A tryptophan on a strand of CutA1, a divalent ion tolerance protein from Burkholderiaceae, marked one edge of the site addressed by this nanobody. Beside it lay a tyrosine and a loop of histidine, proline, tyrosine, glutamine and threonine.

Target: MISNIVNAQGLDHMTDTVVLILTTLPSTEAAATLSRQALDTKFAACVTQFAPVHSRYFWQGKFEETEEIVLLFKTTVEMAPKLKEWIARHHPYQTPEILSWPTSAHPAYAQWVAATGLQ

Starting nanobody: QVQLVEYGGGSVQAGGYLRLSCVASGSIFRSYGMGWYRQAPGKERELVASINTYGVTLYADSVKGRFTISRDNAKNTVYLQMNSLKPEDTAVYYCAAILGRRLVADYWGQGTQVTVSS

This is the structural model for those sequences.
Amino acid sequence: MISNIVNAQGLDHMTDTVVLILTTLPSTEAAATLSRQALDTKFAACVTQFAPVHSRYFWQGKFEETEEIVLLFKTTVEMAPKLKEWIARHHPYQTPEILSWPTSAHPAYAQWVAATGLQ
Amino acid sequence: QVQLVEYGGGSVQAGGYLRLSCVASGSIFRSYGMGWYRQAPGKERELVASINTYGVTLYADSVKGRFTISRDNAKNTVYLQMNSLKPEDTAVYYCAAILGRRLVADYWGQGTQVTVSS
Repeated sequence: MISNIVNAQGLDHMTDTVVLILTTLPSTEAAATLSRQALDTKFAACVTQFAPVHSRYFWQGKFEETEEIVLLFKTTVEMAPKLKEWIARHHPYQTPEILSWPTSAHPAYAQWVAATGLQ
Repeated sequence: QVQLVEYGGGSVQAGGYLRLSCVASGSIFRSYGMGWYRQAPGKERELVASINTYGVTLYADSVKGRFTISRDNAKNTVYLQMNSLKPEDTAVYYCAAILGRRLVADYWGQGTQVTVSS
């Protein structure tokens, strides 16, 4: 009997989850270095480096503005905690911005991301 | 509240070396990132090197391969080993404490002069 589980196909949409992790770096070189090192760990499947942006905020009562480089990491639900800790430990800032959220991805892409965590 | 005192500045001929040290007062040194900045006459103060509490370092392109930043948490001290010095390295060097809101210093030392003659 060939099992034709359409509802299990719907439940497989939860395996189509990619976790996005965002951080900011002080320069394109620092961003490129962190990106390559993260990929070497196999904790991230892909890292997207954005063009320079302006970050604006208050720190200790003073308005600050600086140019930064955004990195967007793509990983699995299983690897995301390890990747966040790894980024924190290898980030040049003392208190880096490290944000993560799950997202629904096209199934082929999610499968590609998941394969990176297999060593 | 952090007080920073730099040591080790001076004059040296091109190709020489110097080692700067910066002693921090206060019990929370282990909680700060540290950095060395420099300011040549008529120029803006620029980051030379930084080191966070995990030991992650970052260097300005102009000093990579020649300068090494390190920290000794037991002595509340950060160092800058400056090798292969060039006349362009002539500046006042400032130790800085960074609370981790990027590489913007929160506390500064008084500065120490480094002069490199050709």

Every structure and every effect on binding here was computed, and none was measured. Numbering runs sequentially along each chain and follows no antibody scheme.

At the start, the nanobody's CDR2 lay along target residues Arg89 to Gln94, while CDR3 reached Thr95, Tyr57 and Trp59. Each mutant made two substitutions in the nanobody and was compared with the running best.

## Mutant 1: positions 56 and 103

Val56→Leu/Leu103→Pro changed a CDR2 valine resting on target His90, His91 and Pro92, and a CDR3 leucine on target Pro26 and Tyr93. The mutant was a far poorer predicted binder and was dropped. It could not be placed reliably on the target. Proline may have distorted CDR3, or the longer leucine may have crowded the target loop.

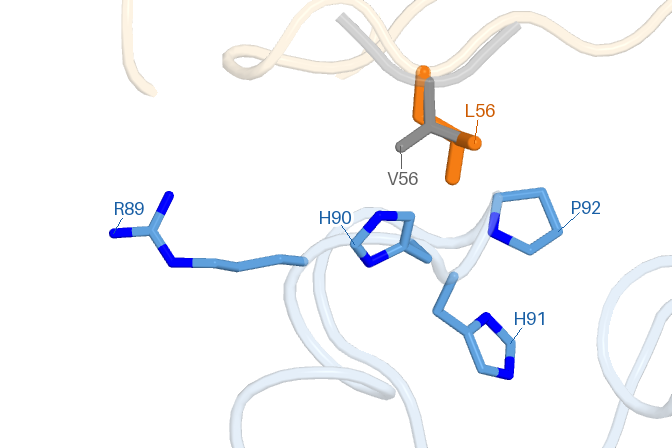
Val56→Leu overlaid on the earlier pose, with the old side chain gray, the new one orange, and target His90, His91 and Pro92 blue. Each close-up shows one of several predicted models, with close polar atoms joined by dashes; the text goes by what most predictions agree on, which may be fewer bonds.

## Mutant 2: positions 101 and 103

Arg101→His/Leu103→Phe replaced a CDR3 arginine lying against target Tyr57 and Trp59, along with the same leucine. The pair was predicted to improve binding and became the running best. Phe103 kept target Pro26 and Tyr93 and added Pro92, plausibly because aromatic rings fit well against prolines. His101 only grazed the target, but binder Val104 now covered Tyr57 and Trp59, and binder Arg102 gained a salt bridge to Glu97.

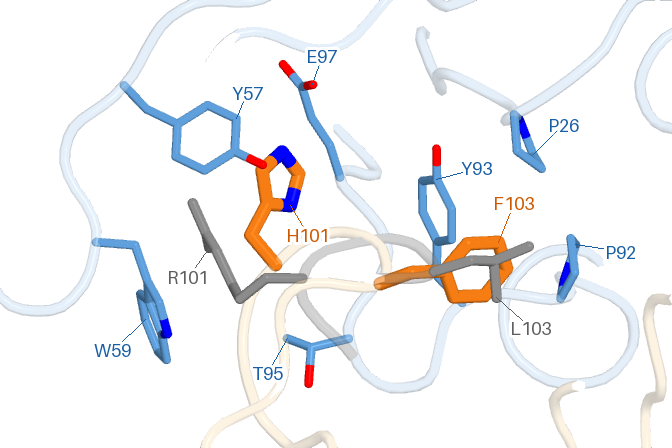
Arg101→His/Leu103→Phe with target Pro26, Tyr57, Trp59, Pro92 and Tyr93.

## Mutant 3: positions 52 and 103

Asn52→Tyr/Phe103→Thr exchanged that new phenylalanine and a CDR2 asparagine that hydrogen-bonded to the backbone of target His91 and touched Gln94. The predicted loss was large, and no dependable pose emerged. Tyrosine was probably too long to reproduce the asparagine's bond, and threonine too small to span the prolines.

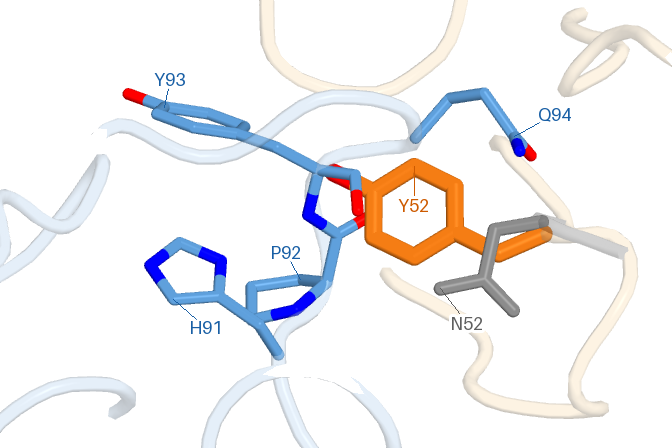
Asn52→Tyr overlaid on the earlier pose, beside target His91 to Gln94.

## Mutant 4: positions 33 and 99

Gly33→Arg/Leu99→Gln altered CDR1 and CDR3 residues whose backbones hydrogen-bonded to target Gln94 and Thr95, respectively. This was predicted to be strongly deleterious. The binding geometry was left uncertain, but backbone bonds require a close approach, which an arginine in place of glycine could have obstructed.

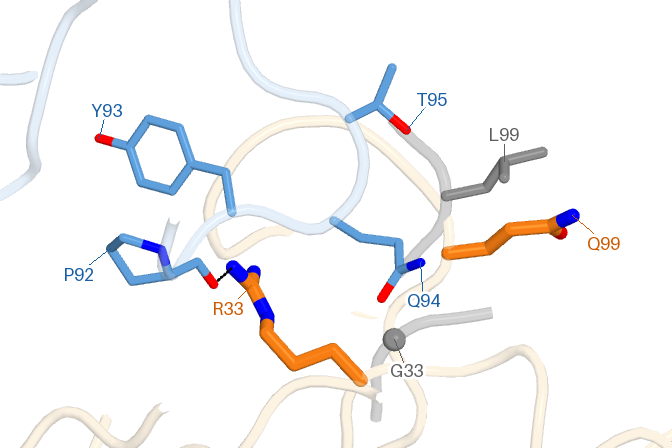
Gly33→Arg/Leu99→Gln with target Pro92 to Thr95.

## Mutant 5: positions 100 and 102

Gly100→Met/Arg102→Val redistributed bulk within CDR3. The glycine had only brushed target Trp59 and Thr95, whereas the arginine bonded to Ser55, leaned on Tyr57 and Tyr93, and formed salt bridges with Glu68 and Glu97. The result was a predicted gain, and both substitutions were carried forward.

Met100 settled against target Trp59 and Thr95 and paired its backbone with those of Gln94 and Thr95. Val102 kept only Tyr93, and binder Phe103 slipped off Pro92 and Tyr93. Backbone pairing and a flexible, nonpolar cover for the tryptophan may have outweighed the lost salt bridges.

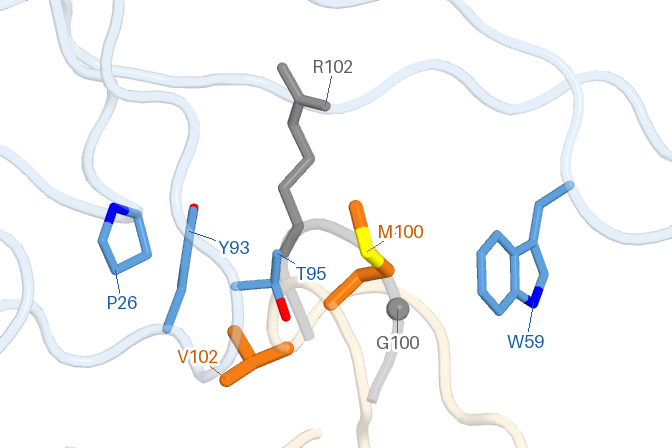
Gly100→Met/Arg102→Val with target Trp59, Tyr93 and Thr95, the old binder overlaid on the new pose.

## Mutant 6: positions 58 and 102

Leu58→Tyr/Val102→Gly replaced a CDR2 leucine on target Pro26 and the valine on target Tyr93. It was predicted to stabilize the complex and became the running best. Tyr58 lay against target Pro26 and Ser27 and hydrogen-bonded to the serine, so a ring with a polar tip seemed to suit this spot. Gly102 hardly met the target, but may have made room for binder Phe103, which regained Pro92 and Tyr93. Binder His101 also reached Trp59.

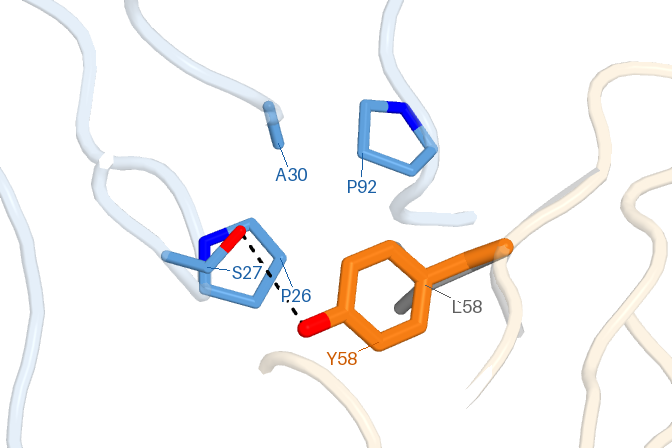
Leu58→Tyr with target Pro26, Ser27, Ala30 and Pro92.

## Mutant 7: positions 53 and 54

Thr53→Val/Tyr54→Ser changed CDR2 neighbours: a threonine hydrogen-bonded to target Gln94, and a tyrosine resting on target Ala88 and Arg89. The mutant was a poorer predicted binder. Val53 kept the backbone bond and the packing but lacked the hydroxyl for the side-chain bond, while Ser54 made no lasting contact. Either loss could have been responsible.

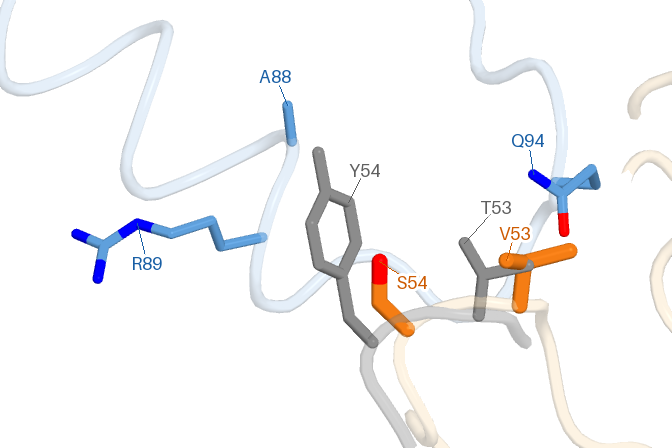
Thr53→Val/Tyr54→Ser with target Ala88, Arg89 and Gln94.

## Mutant 8: positions 31 and 106

Ser31→Glu/Asp106→Gly involved a CDR1 serine skimming target Gln94 and a CDR3 aspartate skimming target Trp59 and Gln60. It was predicted to impair binding severely. The new residues remained peripheral, but binder Leu99 lost its backbone pairing with Thr95, and Met100 its packing there. A more flexible CDR3 was one possible cause.

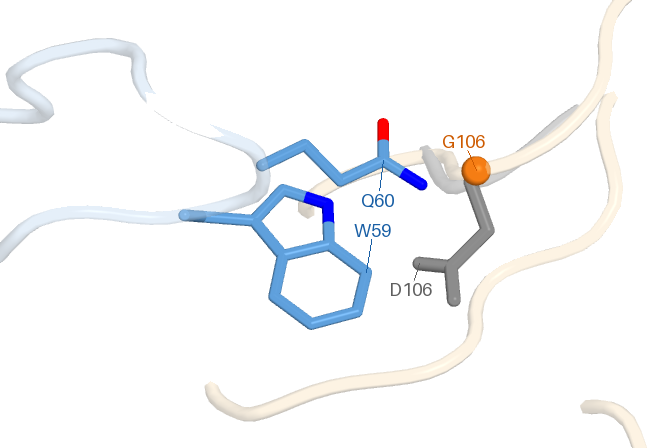
Asp106→Gly with target Trp59 and Gln60.

## Mutant 9: positions 58 and 99

Tyr58→Val/Leu99→Ser shortened the tyrosine on target Pro26 and Ser27 and the leucine whose backbone paired with target Thr95. A large predicted loss followed, with no trustworthy placement. Valine could supply neither ring nor hydroxyl, and serine may have given CDR3 less support.

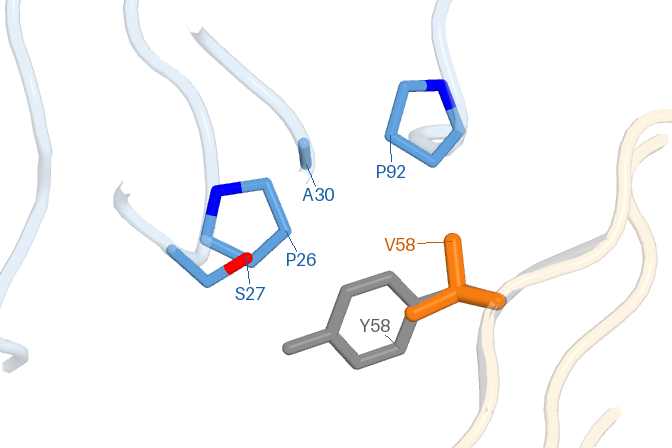
Tyr58→Val overlaid on the earlier pose, near target Pro26 and Ser27.

## Mutant 10: positions 31 and 58

Ser31→Asp/Tyr58→Leu put a charge at the serine bordering target Gln94 and restored leucine where tyrosine had met Pro26 and Ser27. This was predicted to destabilize the complex greatly. Leu58 touched target Pro92 instead, and the bond to Ser27 was gone. That probably mattered, although the aspartate may have contributed.

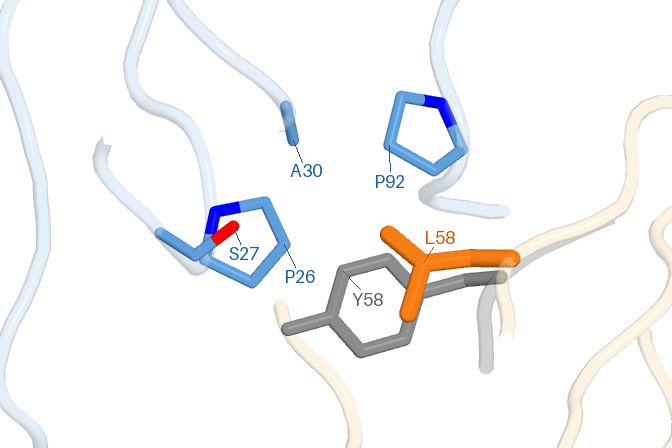
Tyr58→Leu with target Pro26, Ser27 and Pro92.

## Mutant 11: positions 31 and 102

Ser31→Ala/Gly102→Asn changed residues in only faint contact with target Gln94 and Tyr93, respectively. The mutant was a much poorer predicted binder. Asn102 hydrogen-bonded to target Tyr57 and pressed on Tyr93, but target Thr95 lost its backbone pairing with Leu99 and its packing with Met100. The new contacts may have pulled CDR3 out of register.

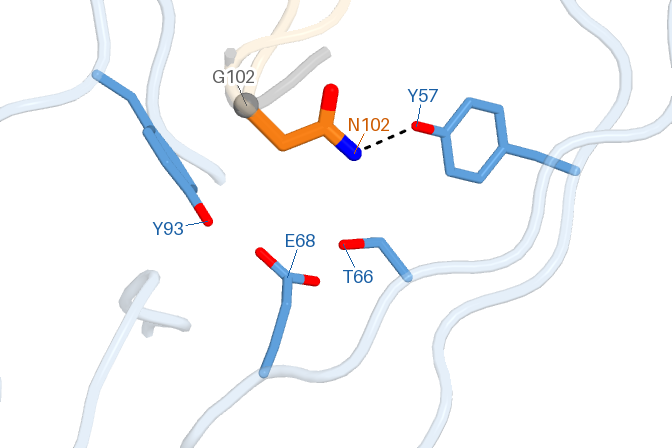
Gly102→Asn with target Tyr57, Thr66, Glu68 and Tyr93.

## Mutant 12: positions 58 and 99

Tyr58→Trp/Leu99→Tyr enlarged both the ring on target Pro26 and Ser27 and the residue paired with target Thr95. The combination was predicted to be deleterious. Tyr99 preserved the backbone bonds and added packing against target Trp59 and Thr95, but binder His101 lost Trp59, and Trp58 held only Pro26. The extra surface apparently did not repay those losses, including the Ser27 bond.

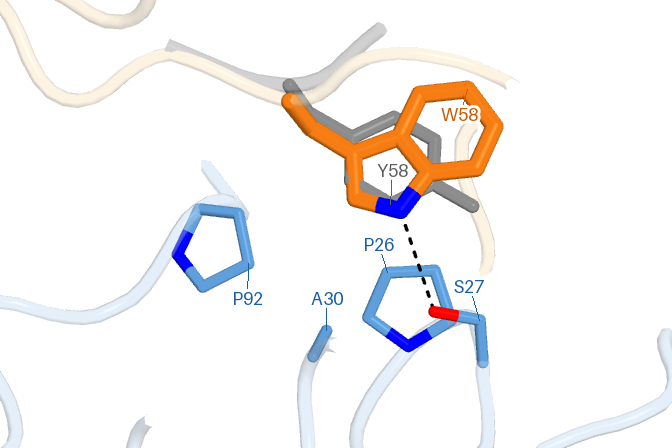
Tyr58→Trp with target Pro26, Ser27, Ala30 and Pro92.

## Mutant 13: positions 33 and 52

Gly33→Thr/Asn52→Gln added bulk to the glycine bonded to target Gln94 and the asparagine bonded to the backbone of target His91 and Tyr93. It was predicted to impair binding greatly, and the nanobody found no convincing pose. As in mutants 3 and 4, larger residues may not have fitted so close to the loop, even though glutamine retained the amide.

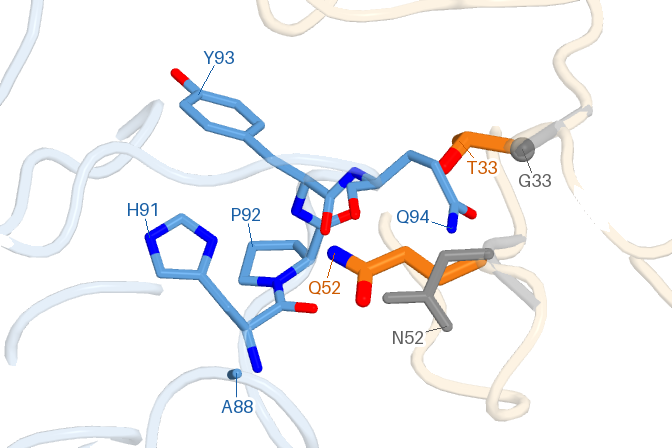
Gly33→Thr/Asn52→Gln overlaid on the earlier pose, beside target His91 to Gln94.

## Mutant 14: positions 31 and 103

Ser31→Asn/Phe103→Trp replaced the serine at the edge of target Gln94 and the phenylalanine on target Pro26, Pro92 and Tyr93. The predicted loss was large. Both new residues kept the same partners, but binder Asn52 lost its bond to Tyr93, and His101 left Trp59. The wider ring may have nudged the surrounding interface apart.

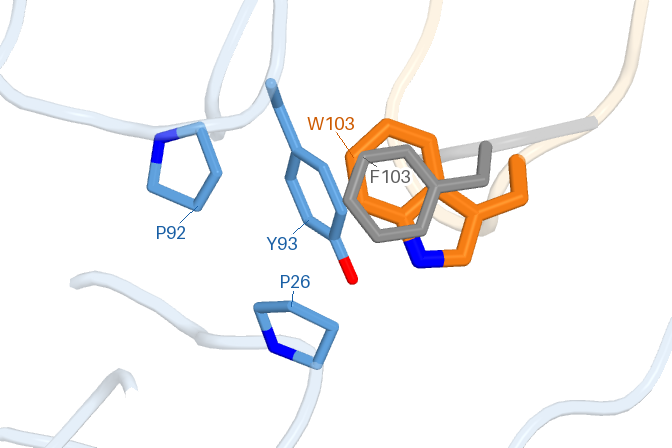
Phe103→Trp with target Pro26, Pro92 and Tyr93.

## Mutant 15: positions 58 and 99

Tyr58→Arg/Leu99→Val revisited the tyrosine on target Pro26 and Ser27 and the leucine paired with Thr95. This mutant was a far poorer predicted binder, with no reliable pose. A charged chain may have suited the proline less than a ring did, and branched valine may have strained the backbone pairing.

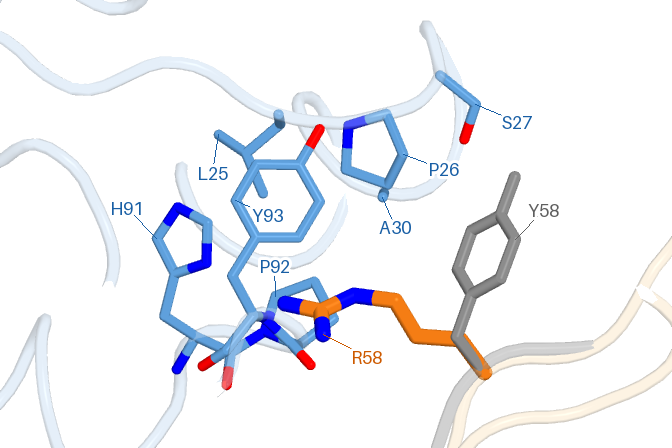
Tyr58→Arg overlaid on the earlier pose, among target Leu25, Pro26, Ser27 and Pro92.

## Mutant 16: positions 58 and 105

Tyr58→Arg/Ala105→Leu combined the same substitution beside target Pro26 and Ser27 with one at a CDR3 alanine that just reached target Gln60. It was predicted to be strongly deleterious, and its placement was again unresolved. The shared arginine was the natural suspect, though it was never tested alone.

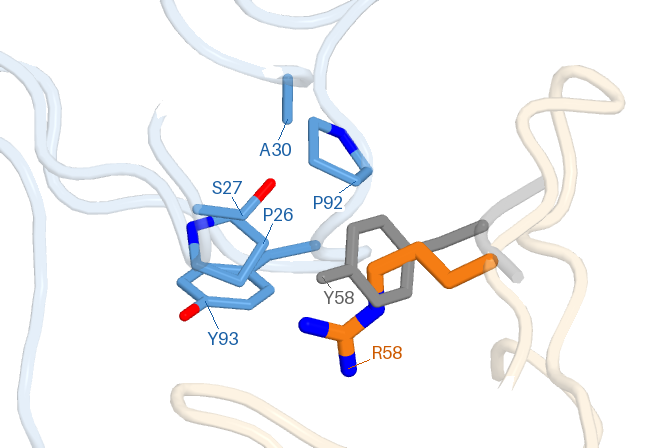
Tyr58→Arg overlaid on the earlier pose, with target Pro26, Ser27, Pro92 and Tyr93.

## Mutant 17: positions 54 and 58

Tyr54→Ser/Tyr58→Leu removed the CDR2 rings on target Ala88 and Arg89 and on Pro26 and Ser27. This was predicted to destabilize the complex severely. Ser54 scarcely reached Arg89, Leu58 met the target prolines without bonding to Ser27, and binder Asn52 lost its bond to Tyr93. The tyrosines had probably braced CDR2 from both sides.

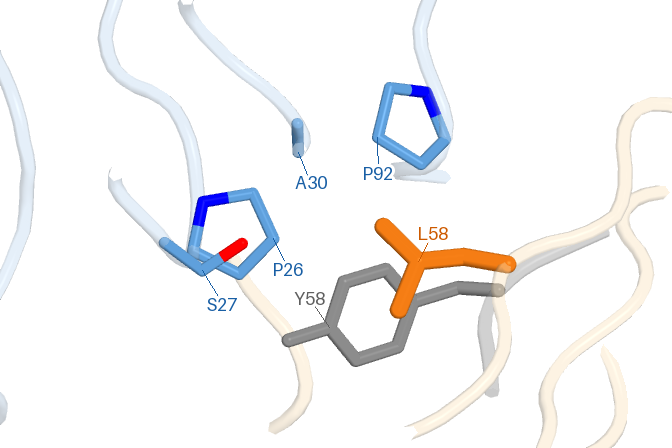
Tyr58→Leu with target Pro26, Ser27, Ala30 and Pro92.

## What the predictions favored

The best design overall was mutant 6, a far better predicted binder than the start, with a confidently modelled interface. It carried Leu58→Tyr/Gly100→Met/Arg101→His/Arg102→Gly/Leu103→Phe.

Final nanobody: QVQLVEYGGGSVQAGGYLRLSCVASGSIFRSYGMGWYRQAPGKERELVASINTYGVTYYADSVKGRFTISRDNAKNTVYLQMNSLKPEDTAVYYCAAILMHGFVADYWGQGTQVTVSS

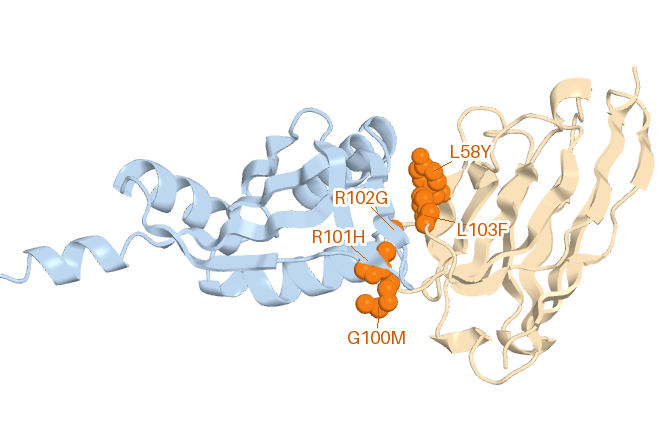
The final complex, with the target pale blue, the binder pale orange and side chains that differ from the start as orange spheres.

Because substitutions came in pairs, preferences at single positions remained inferences. The predictions favored a close, hydrogen-bonded grip on the target loop from His91 to Thr95. On the binder, that meant glycine at 33, a short amide at 52, a hydroxyl at 53 and a backbone at 99 positioned to pair with Thr95.

Around that grip, they favored packing of the right size: binder Tyr58 on Pro26 with a bond to Ser27, Phe103 across Pro26, Pro92 and Tyr93, Tyr54 on Ala88 and Arg89, and compact Val56 on His90 to Pro92. Binder Met100 and His101 covered Trp59, with glycine at 102 apparently leaving room.

The changes to avoid, by these predictions, were added bulk at 33 or 52, replacing Tyr58, and proline, threonine or tryptophan at 103. Every mutant that altered Ser31 also fared badly, for reasons its own contacts did not explain. New contacts elsewhere brought no predicted gain when the final design's bonds to the target loop or Ser27 were given up.